The target was Antigen B, from Eubacteriales.

Target sequence: MLKKLSFVDLIAAVIALLKKNTTAKVYDFVPQDAPSPLIYIEAAGKEPNDTKAMFCEVYRVNIHAVAEPYKGNTAIYKLINEIEEALTEDITLPEGFSLVYQISDGVEAIYEEPETKEKHAVLPIRFKVAYGYKIK

Starting binder sequence: DVVYELARDLLERYEEEGVSDIALVKKEALELLSKNGASKRFINQISRAFKRGVNIHKKEPSGESELEIVIEVLLDVIDENA

Predicted starting complex, target first:
Amino acid sequence: MLKKLSFVDLIAAVIALLKKNTTAKVYDFVPQDAPSPLIYIEAAGKEPNDTKAMFCEVYRVNIHAVAEPYKGNTAIYKLINEIEEALTEDITLPEGFSLVYQISDGVEAIYEEPETKEKHAVLPIRFKVAYGYKIK
Amino acid sequence: DVVYELARDLLERYEEEGVSDIALVKKEALELLSKNGASKRFINQISRAFKRGVNIHKKEPSGESELEIVIEVLLDVIDENA
Repeated sequence: MLKKLSFVDLIAAVIALLKKNTTAKVYDFVPQDAPSPLIYIEAAGKEPNDTKAMFCEVYRVNIHAVAEPYKGNTAIYKLINEIEEALTEDITLPEGFSLVYQISDGVEAIYEEPETKEKHAVLPIRFKVAYGYKIK
Repeated sequence: DVVYELARDLLERYEEEGVSDIALVKKEALELLSKNGASKRFINQISRAFKRGVNIHKKEPSGESELEIVIEVLLDVIDENA
């Protein structure tokens, strides 16, 4: 029986990488009262996408960067850069799973949150993960 | 565009020639891409893809060659960045 990588395990791997390589607090949910700067991770979807040799899924994740309100945009730009630099290193997956690719899809949006005035960026990323091998 | 097609052509040529020294293939591929103006981002992606392909092959029970697995991984990366 082939077990697919769960979003729980994928999100944990992404959090671990970002905690290692950035200075911001990293969450797997939208924090209610946590101070900016912060990062939170959103599972956006997944679909099958086998290779010739491997059973694979592609996981789509949005990385959310949130920076201090009211003071120009330097803080959100710096946080984006920290995240982009962190993502030049591969995540580490649990035993039984192999990373086929990790592809950052740029910065989708930068905006100011209407209520808090915090600066917010969305950074989509895709992970292709092999969870089994096809027998010849 | 031109860089991505150069990468595909290079990898297909190595596969046709049956080159088995992955360290040499990696060195030559990265040098050629750098000389032809590939971005640092793309070079980083290709370098990591070589490592991933080698690690996958170590675990792979199907009997596919190391080069075949590495190229499969690299072509996925190239196609998704094109």

All structures and binding effects here were computed, and none was measured.

The first design changed Q to K at position 45 and R to S at position 48. Binder Q45 had grazed target I103, while R48 hydrogen-bonded to the backbone of target L87 and T88 and formed a salt bridge with D90. Taken together, the mutations appeared to strongly disfavor predicted binding. No reliable pose emerged, so neither could be singled out.

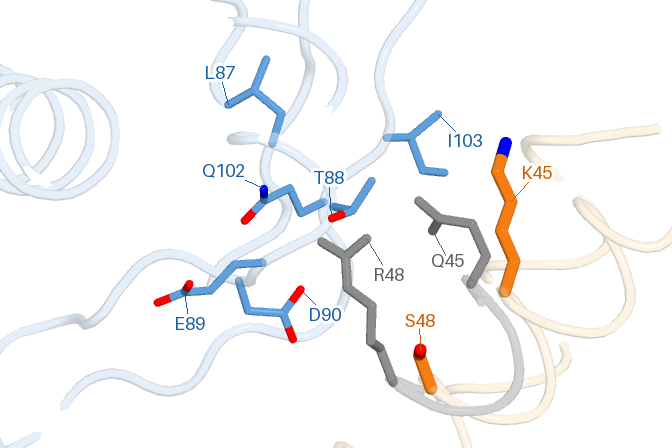
Q to K at 45 and R to S at 48 near target T88, D90 and I103, with old side chains gray, new ones orange and target residues blue. Only one of the repeated predictions is pictured each time, with dashes for its possible hydrogen bonds; the text goes by what most predictions agree on, which may be fewer bonds.

Next came E to M at position 60, in a loop against target Y133, and E to A at position 80, which touched target Y101 and I103 and paired with R126. Scored the variant; predicted verdict beneficial, and it became the parent. M60 kept the Y133 contact. A80 lay against Y101, its backbone bonding to R126, while binder Q45 and V77 settled onto I103 and Y101. Nonpolar side chains may have suited these surfaces better than glutamates.

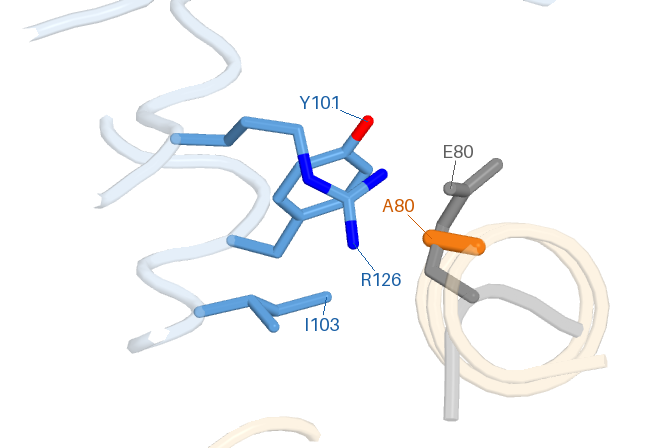
E to A at 80, with target Y101, I103 and R126.

I to L at position 56 came with D to E at position 76. Binder I56 had rested on target M54, S98 and V100, and D76 formed a salt bridge with target K128. I'd call the pair neutral for predicted binding, so the parent stayed. L56 lost V100, while E76 kept the bridge and reached T51. Both mutations preserved the original chemistry, which probably explained the tolerance.

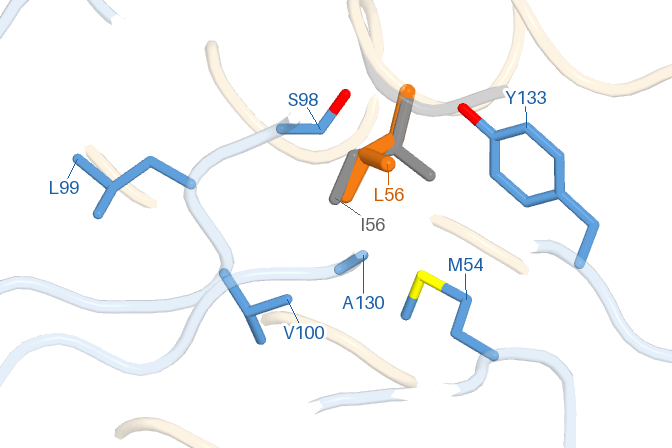
I to L at 56, with target M54, S98 and V100.

The next design had V to I at position 2, away from the interface, and R to K at position 41, which bonded to the backbone of target S104. The takeaway: predicted binding held steady, and neither was kept. Lysine, also a hydrogen-bond donor, maintained that bond.

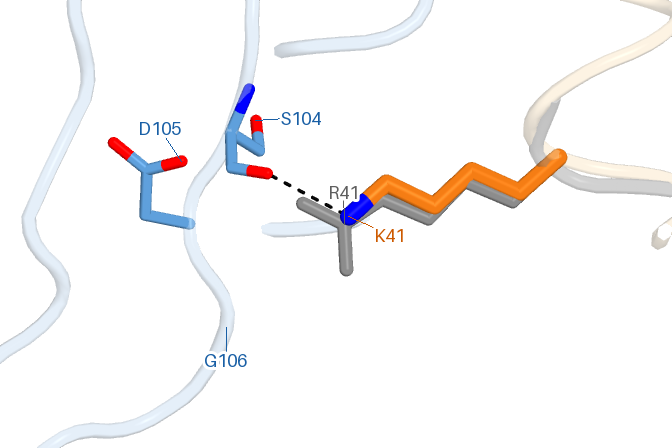
R to K at 41, with target S104 and D105.

P to R at position 61 and A to G at position 80 altered residues lying on target Y133 and Y101, respectively. Applied to the parent, they disfavored predicted binding. Both contacts disappeared, although G80 kept its backbone bond to target R126. Lost nonpolar surface was a likely cause, and glycine may also have loosened the helix.

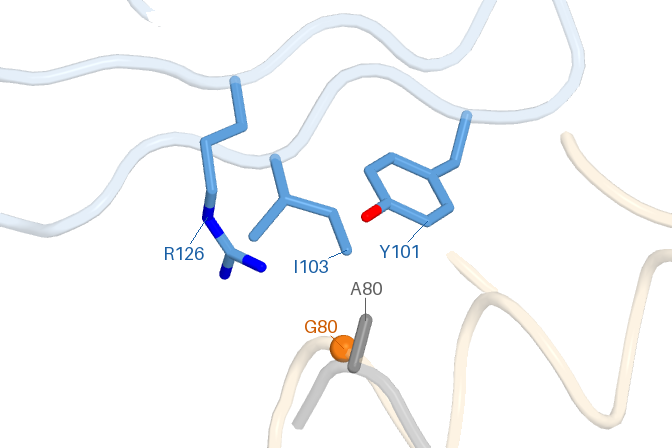
A to G at 80, with target Y101, I103 and R126.

A to L at position 7, off the interface, accompanied R to N at position 52. Binder R52 had paired with target D90, lain along L99 to Y101 and bonded to the V100 backbone. Together, the mutations appeared to favor binding in the model, and both were carried forward. N52 hydrogen-bonded to D90 and the V100 backbone, so a compact polar residue seemed sufficient. L7 still made no steady target contact, and any contribution was presumably indirect.

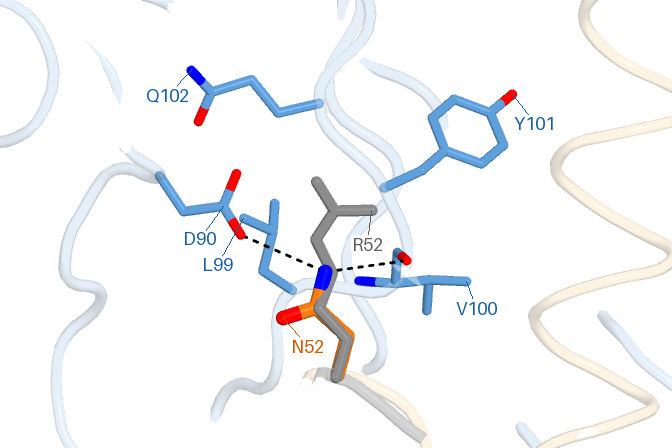
R to N at 52, with target D90, L99, V100 and Y101.

Then came R to L at position 41, the partner of target S104, and I to Y at position 56, on the target's M54 and V100 patch. Scored the variant; predicted verdict severely detrimental. L41 could not supply the backbone bond. Y56 reached target A130, G132 and Y133 but left V100, perhaps because the ring fitted poorly. More contacts had not meant a better design.

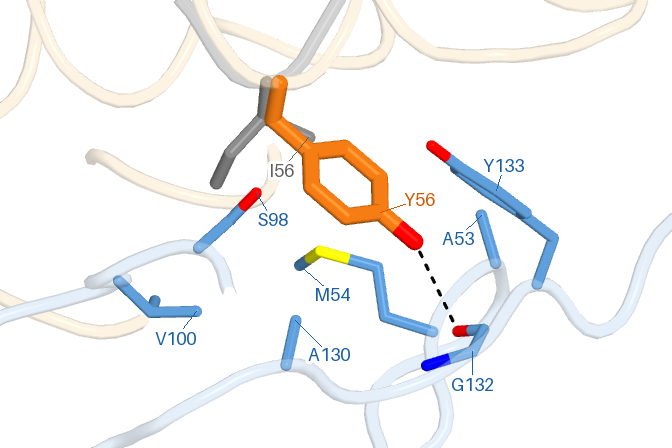
I to Y at 56, with target M54, V100, G132 and Y133.

N to I at position 44, which brushed target T88, was combined with R to L at position 48, which bonded to target L87, T88 and D90. I'd call this a heavy loser for predicted binding. I44 made no steady contact, L48 only skimmed the target, and binder N52 also let go of D90. The carboxylate was plausibly left short of polar partners.

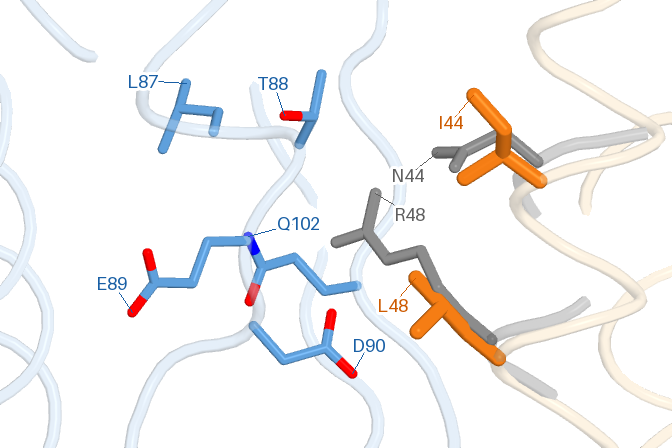
N to I at 44 and R to L at 48, with target L87, T88 and D90.

R to D at position 48 and D to F at position 76 replaced the salt-bridge partners of target D90 and K128. The takeaway: predicted binding deteriorated sharply. There was no dependable pose to interpret, though an acid facing D90 and a bulky ring beside K128 were both plausible liabilities.

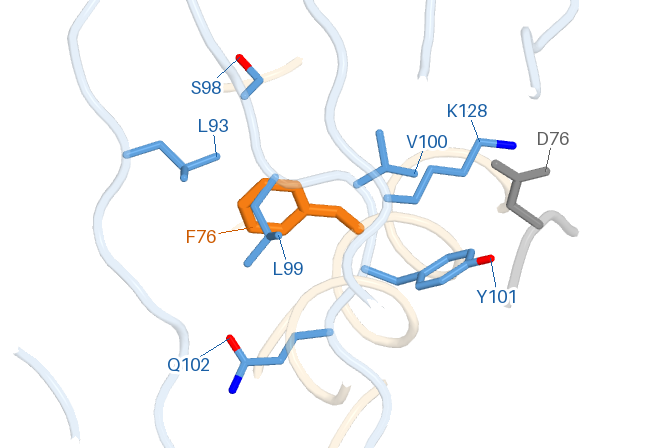
D to F at 76, overlaid on the parent's pose, with target V100, Y101 and K128.

R to N at position 41 and R to S at position 48 removed the arginines that bonded to target S104 and to L87, T88 and D90. Applied to the parent, they were binding-neutral in the prediction and were not kept. N41 lost contact, but S48 hydrogen-bonded to D90. Neither arginine was therefore indispensable here. The first design's collapse may have reflected K45 or its different parent.

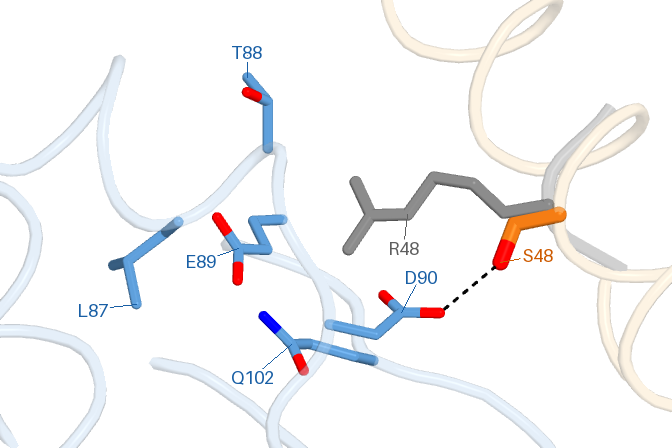
R to S at 48, with target L87, T88 and D90.

The following design carried K to H at position 59, which bonded to target S98, and D to Y at position 76, which touched target Y101 and paired with K128. Jointly, these appeared to strongly disfavor predicted binding. H59 lost S98, Y76 abandoned K128, and binder E72 lost its hold on target K52 and A53. As with phenylalanine, a ring at 76 may have been too large.

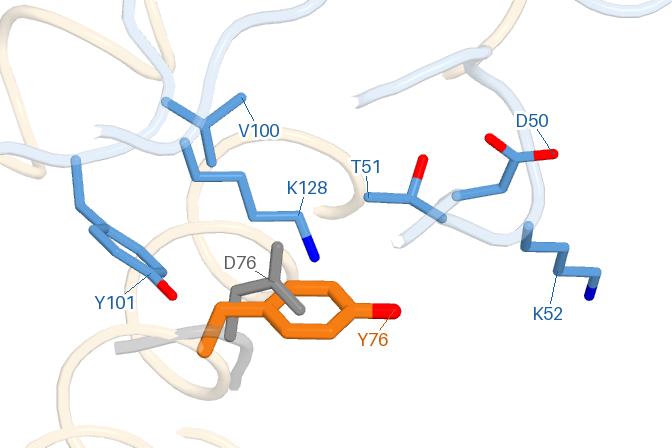
D to Y at 76, with target T51, Y101 and K128.

Q to N at position 45 and V to Q at position 73 changed residues resting on target I103 and V100, respectively. Scored the variant; predicted verdict highly detrimental. The binder shifted: N45 moved to target Y101 and Q102, Q73 left V100, and the backbone bonds from binder R41 and R48 to target S104, L87 and T88 broke. A polar amide probably matched V100 poorly.

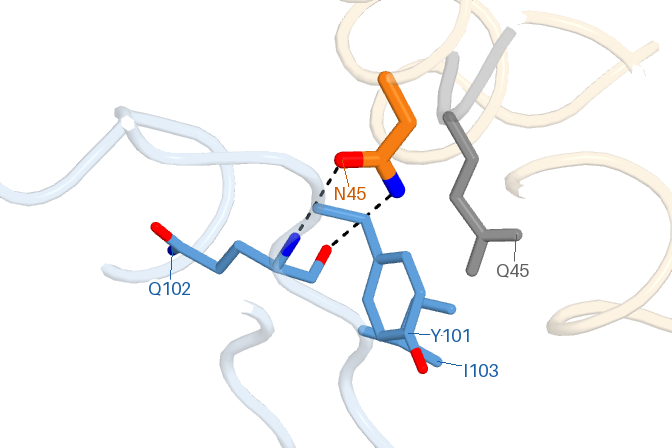
Q to N at 45, with target Y101, Q102 and I103.

K to W at position 59, the partner of target S98, came with V to M at position 73, over target V100. I'd call the pair a major loser for predicted binding. W59 lost the hydrogen bond and only grazed target Y133, while M73 touched both M54 and V100. Either the missing bond or crowding by methionine could have been responsible.

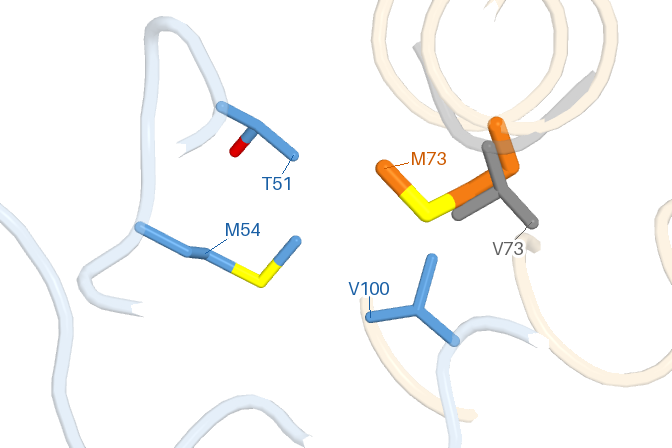
V to M at 73, with target T51, M54 and V100.

Next were N to K at position 52, which bonded to target D90 and the V100 backbone, and P to N at position 61, on target Y133. The takeaway: predicted binding deteriorated. K52 in the binder formed a salt bridge with D90 but lacked the backbone bond that arginine and asparagine had made. N61 lost Y133, as R61 had. The new charge pair apparently did not compensate.

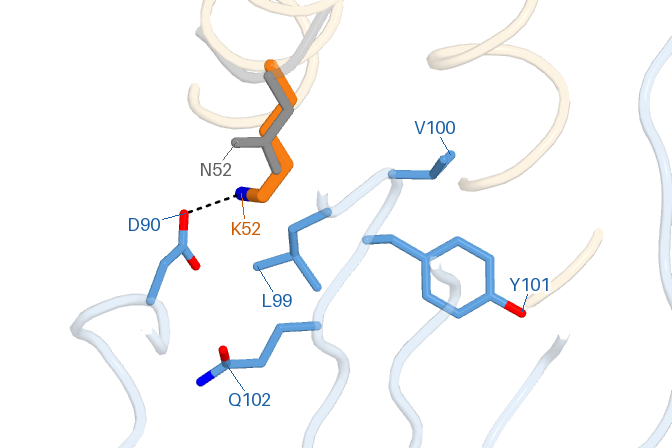
N to K at 52, with target D90, L99 and V100.

R to Q at position 48, beside target D90, was paired with E to Q at position 72, which bonded to target T51 and the A53 backbone. Applied to the parent, they left predicted binding about level and were dropped. Q48 hydrogen-bonded to D90, and Q72 kept the glutamate's bonds. Hydrogen bonding seemed to matter more than charge at both sites.

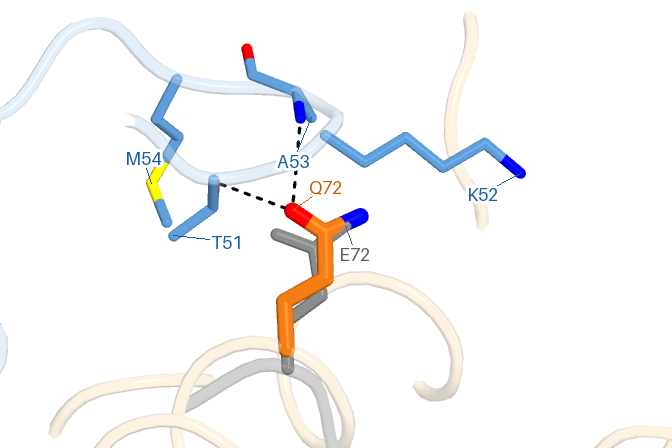
E to Q at 72, with target T51, K52 and A53.

R to K at position 41, facing target S104, returned alongside D to S at position 76, against target Y101 and K128. Together, they appeared to favor predicted binding, giving a new parent. K41 held the S104 backbone, and S76 stayed on Y101 while hydrogen-bonding to K128. Since K41 had earlier been neutral in another pairing, serine was the likelier contributor, perhaps being easier to bury than aspartate.

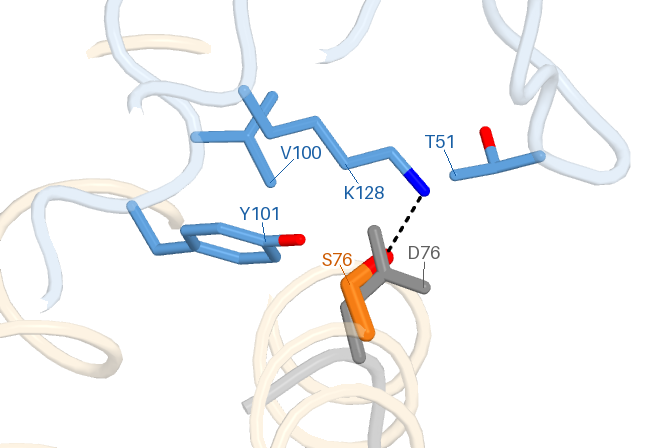
D to S at 76, with target Y101 and K128.

E to G at position 64, in a loop touching target A53, accompanied E to R at position 72, bonded to target T51 and A53. Scored the variant; predicted verdict detrimental. G64 lost contact, and R72 gave up those bonds while bringing positive charge near target K52. Repulsion was a reasonable suspect, though a floppier loop could have contributed.

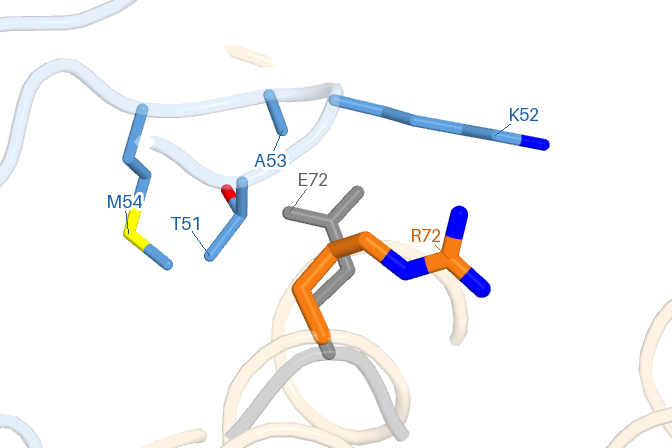
E to R at 72, with target T51, K52 and A53.

D to S at position 1, clear of the target, came with E to D at position 72, against target T51 to A53. I'd call these neutral for predicted binding, and the parent stood. D72 bonded to T51 and the backbone of K52 and A53, so the shorter acid seemed to serve equally well.

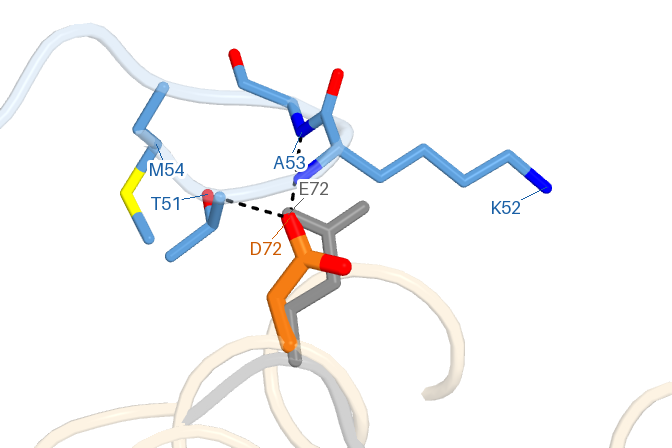
E to D at 72, with target T51, K52 and A53.

I to E at position 56, on target M54, S98 and V100, was combined with N to D at position 81, which skimmed target I103. The takeaway: predicted binding deteriorated greatly. E56 hydrogen-bonded to target S98 and Y133 but left V100, and D81 made no steady contact. Placing a charge on a largely nonpolar patch probably cost more than those bonds returned.

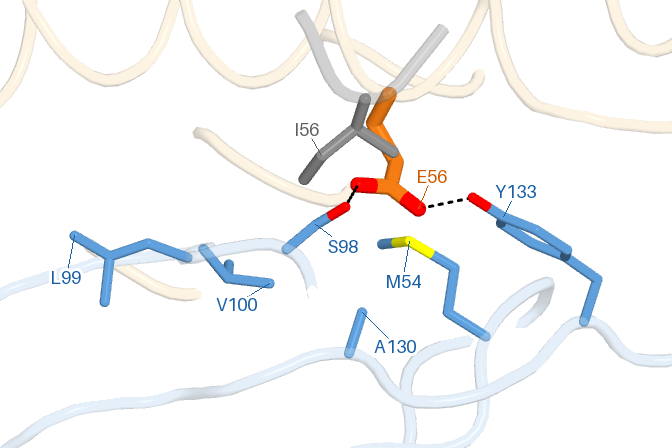
I to E at 56, with target M54, S98, V100 and Y133.

The best design carried L7, K41, N52, M60, S76 and A80. It was predicted to bind far better than the start, with a confidently modelled interface.

Final sequence: DVVYELLRDLLERYEEEGVSDIALVKKEALELLSKNGASKKFINQISRAFKNGVNIHKKMPSGESELEIVIEVLLSVIDANA

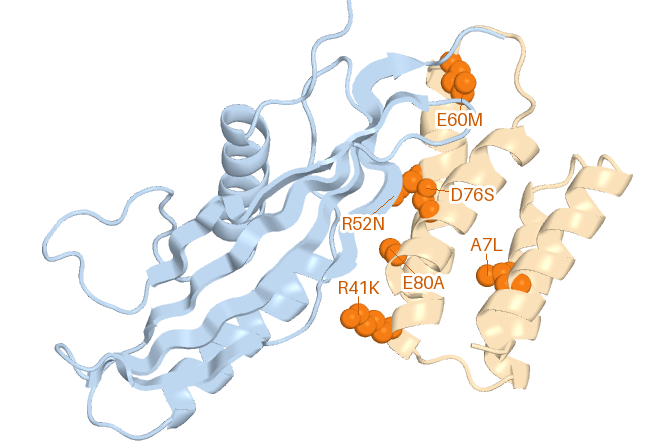
The final complex, with the target pale blue, the binder pale orange and side chains that differ from the start as orange spheres.

With the caveat that mutations always came in pairs, the predictions favored a nonpolar center: isoleucine or leucine at binder position 56 and valine at 73 over the target's M54 and V100 patch, V77 and A80 on target Y101, and M60 and P61 on target Y133. Around it they favored hydrogen-bonding side chains: a polar donor at 48 for target D90, asparagine at 52 for the V100 backbone, lysine at 59 for S98, an acid or glutamine at 72 for T51 and A53, and serine at 76 for K128. Lysine or arginine at 41 reached target S104, though that bond seemed dispensable.

The designs predicted to bind worse argued against rings at 56, 59 or 76, an acid at 48 or 56, leucine at 41 or 48, and lysine at 52 or arginine at 72. They also counseled against replacing Q45, P61 or V73, or putting glycine at 64 or 80.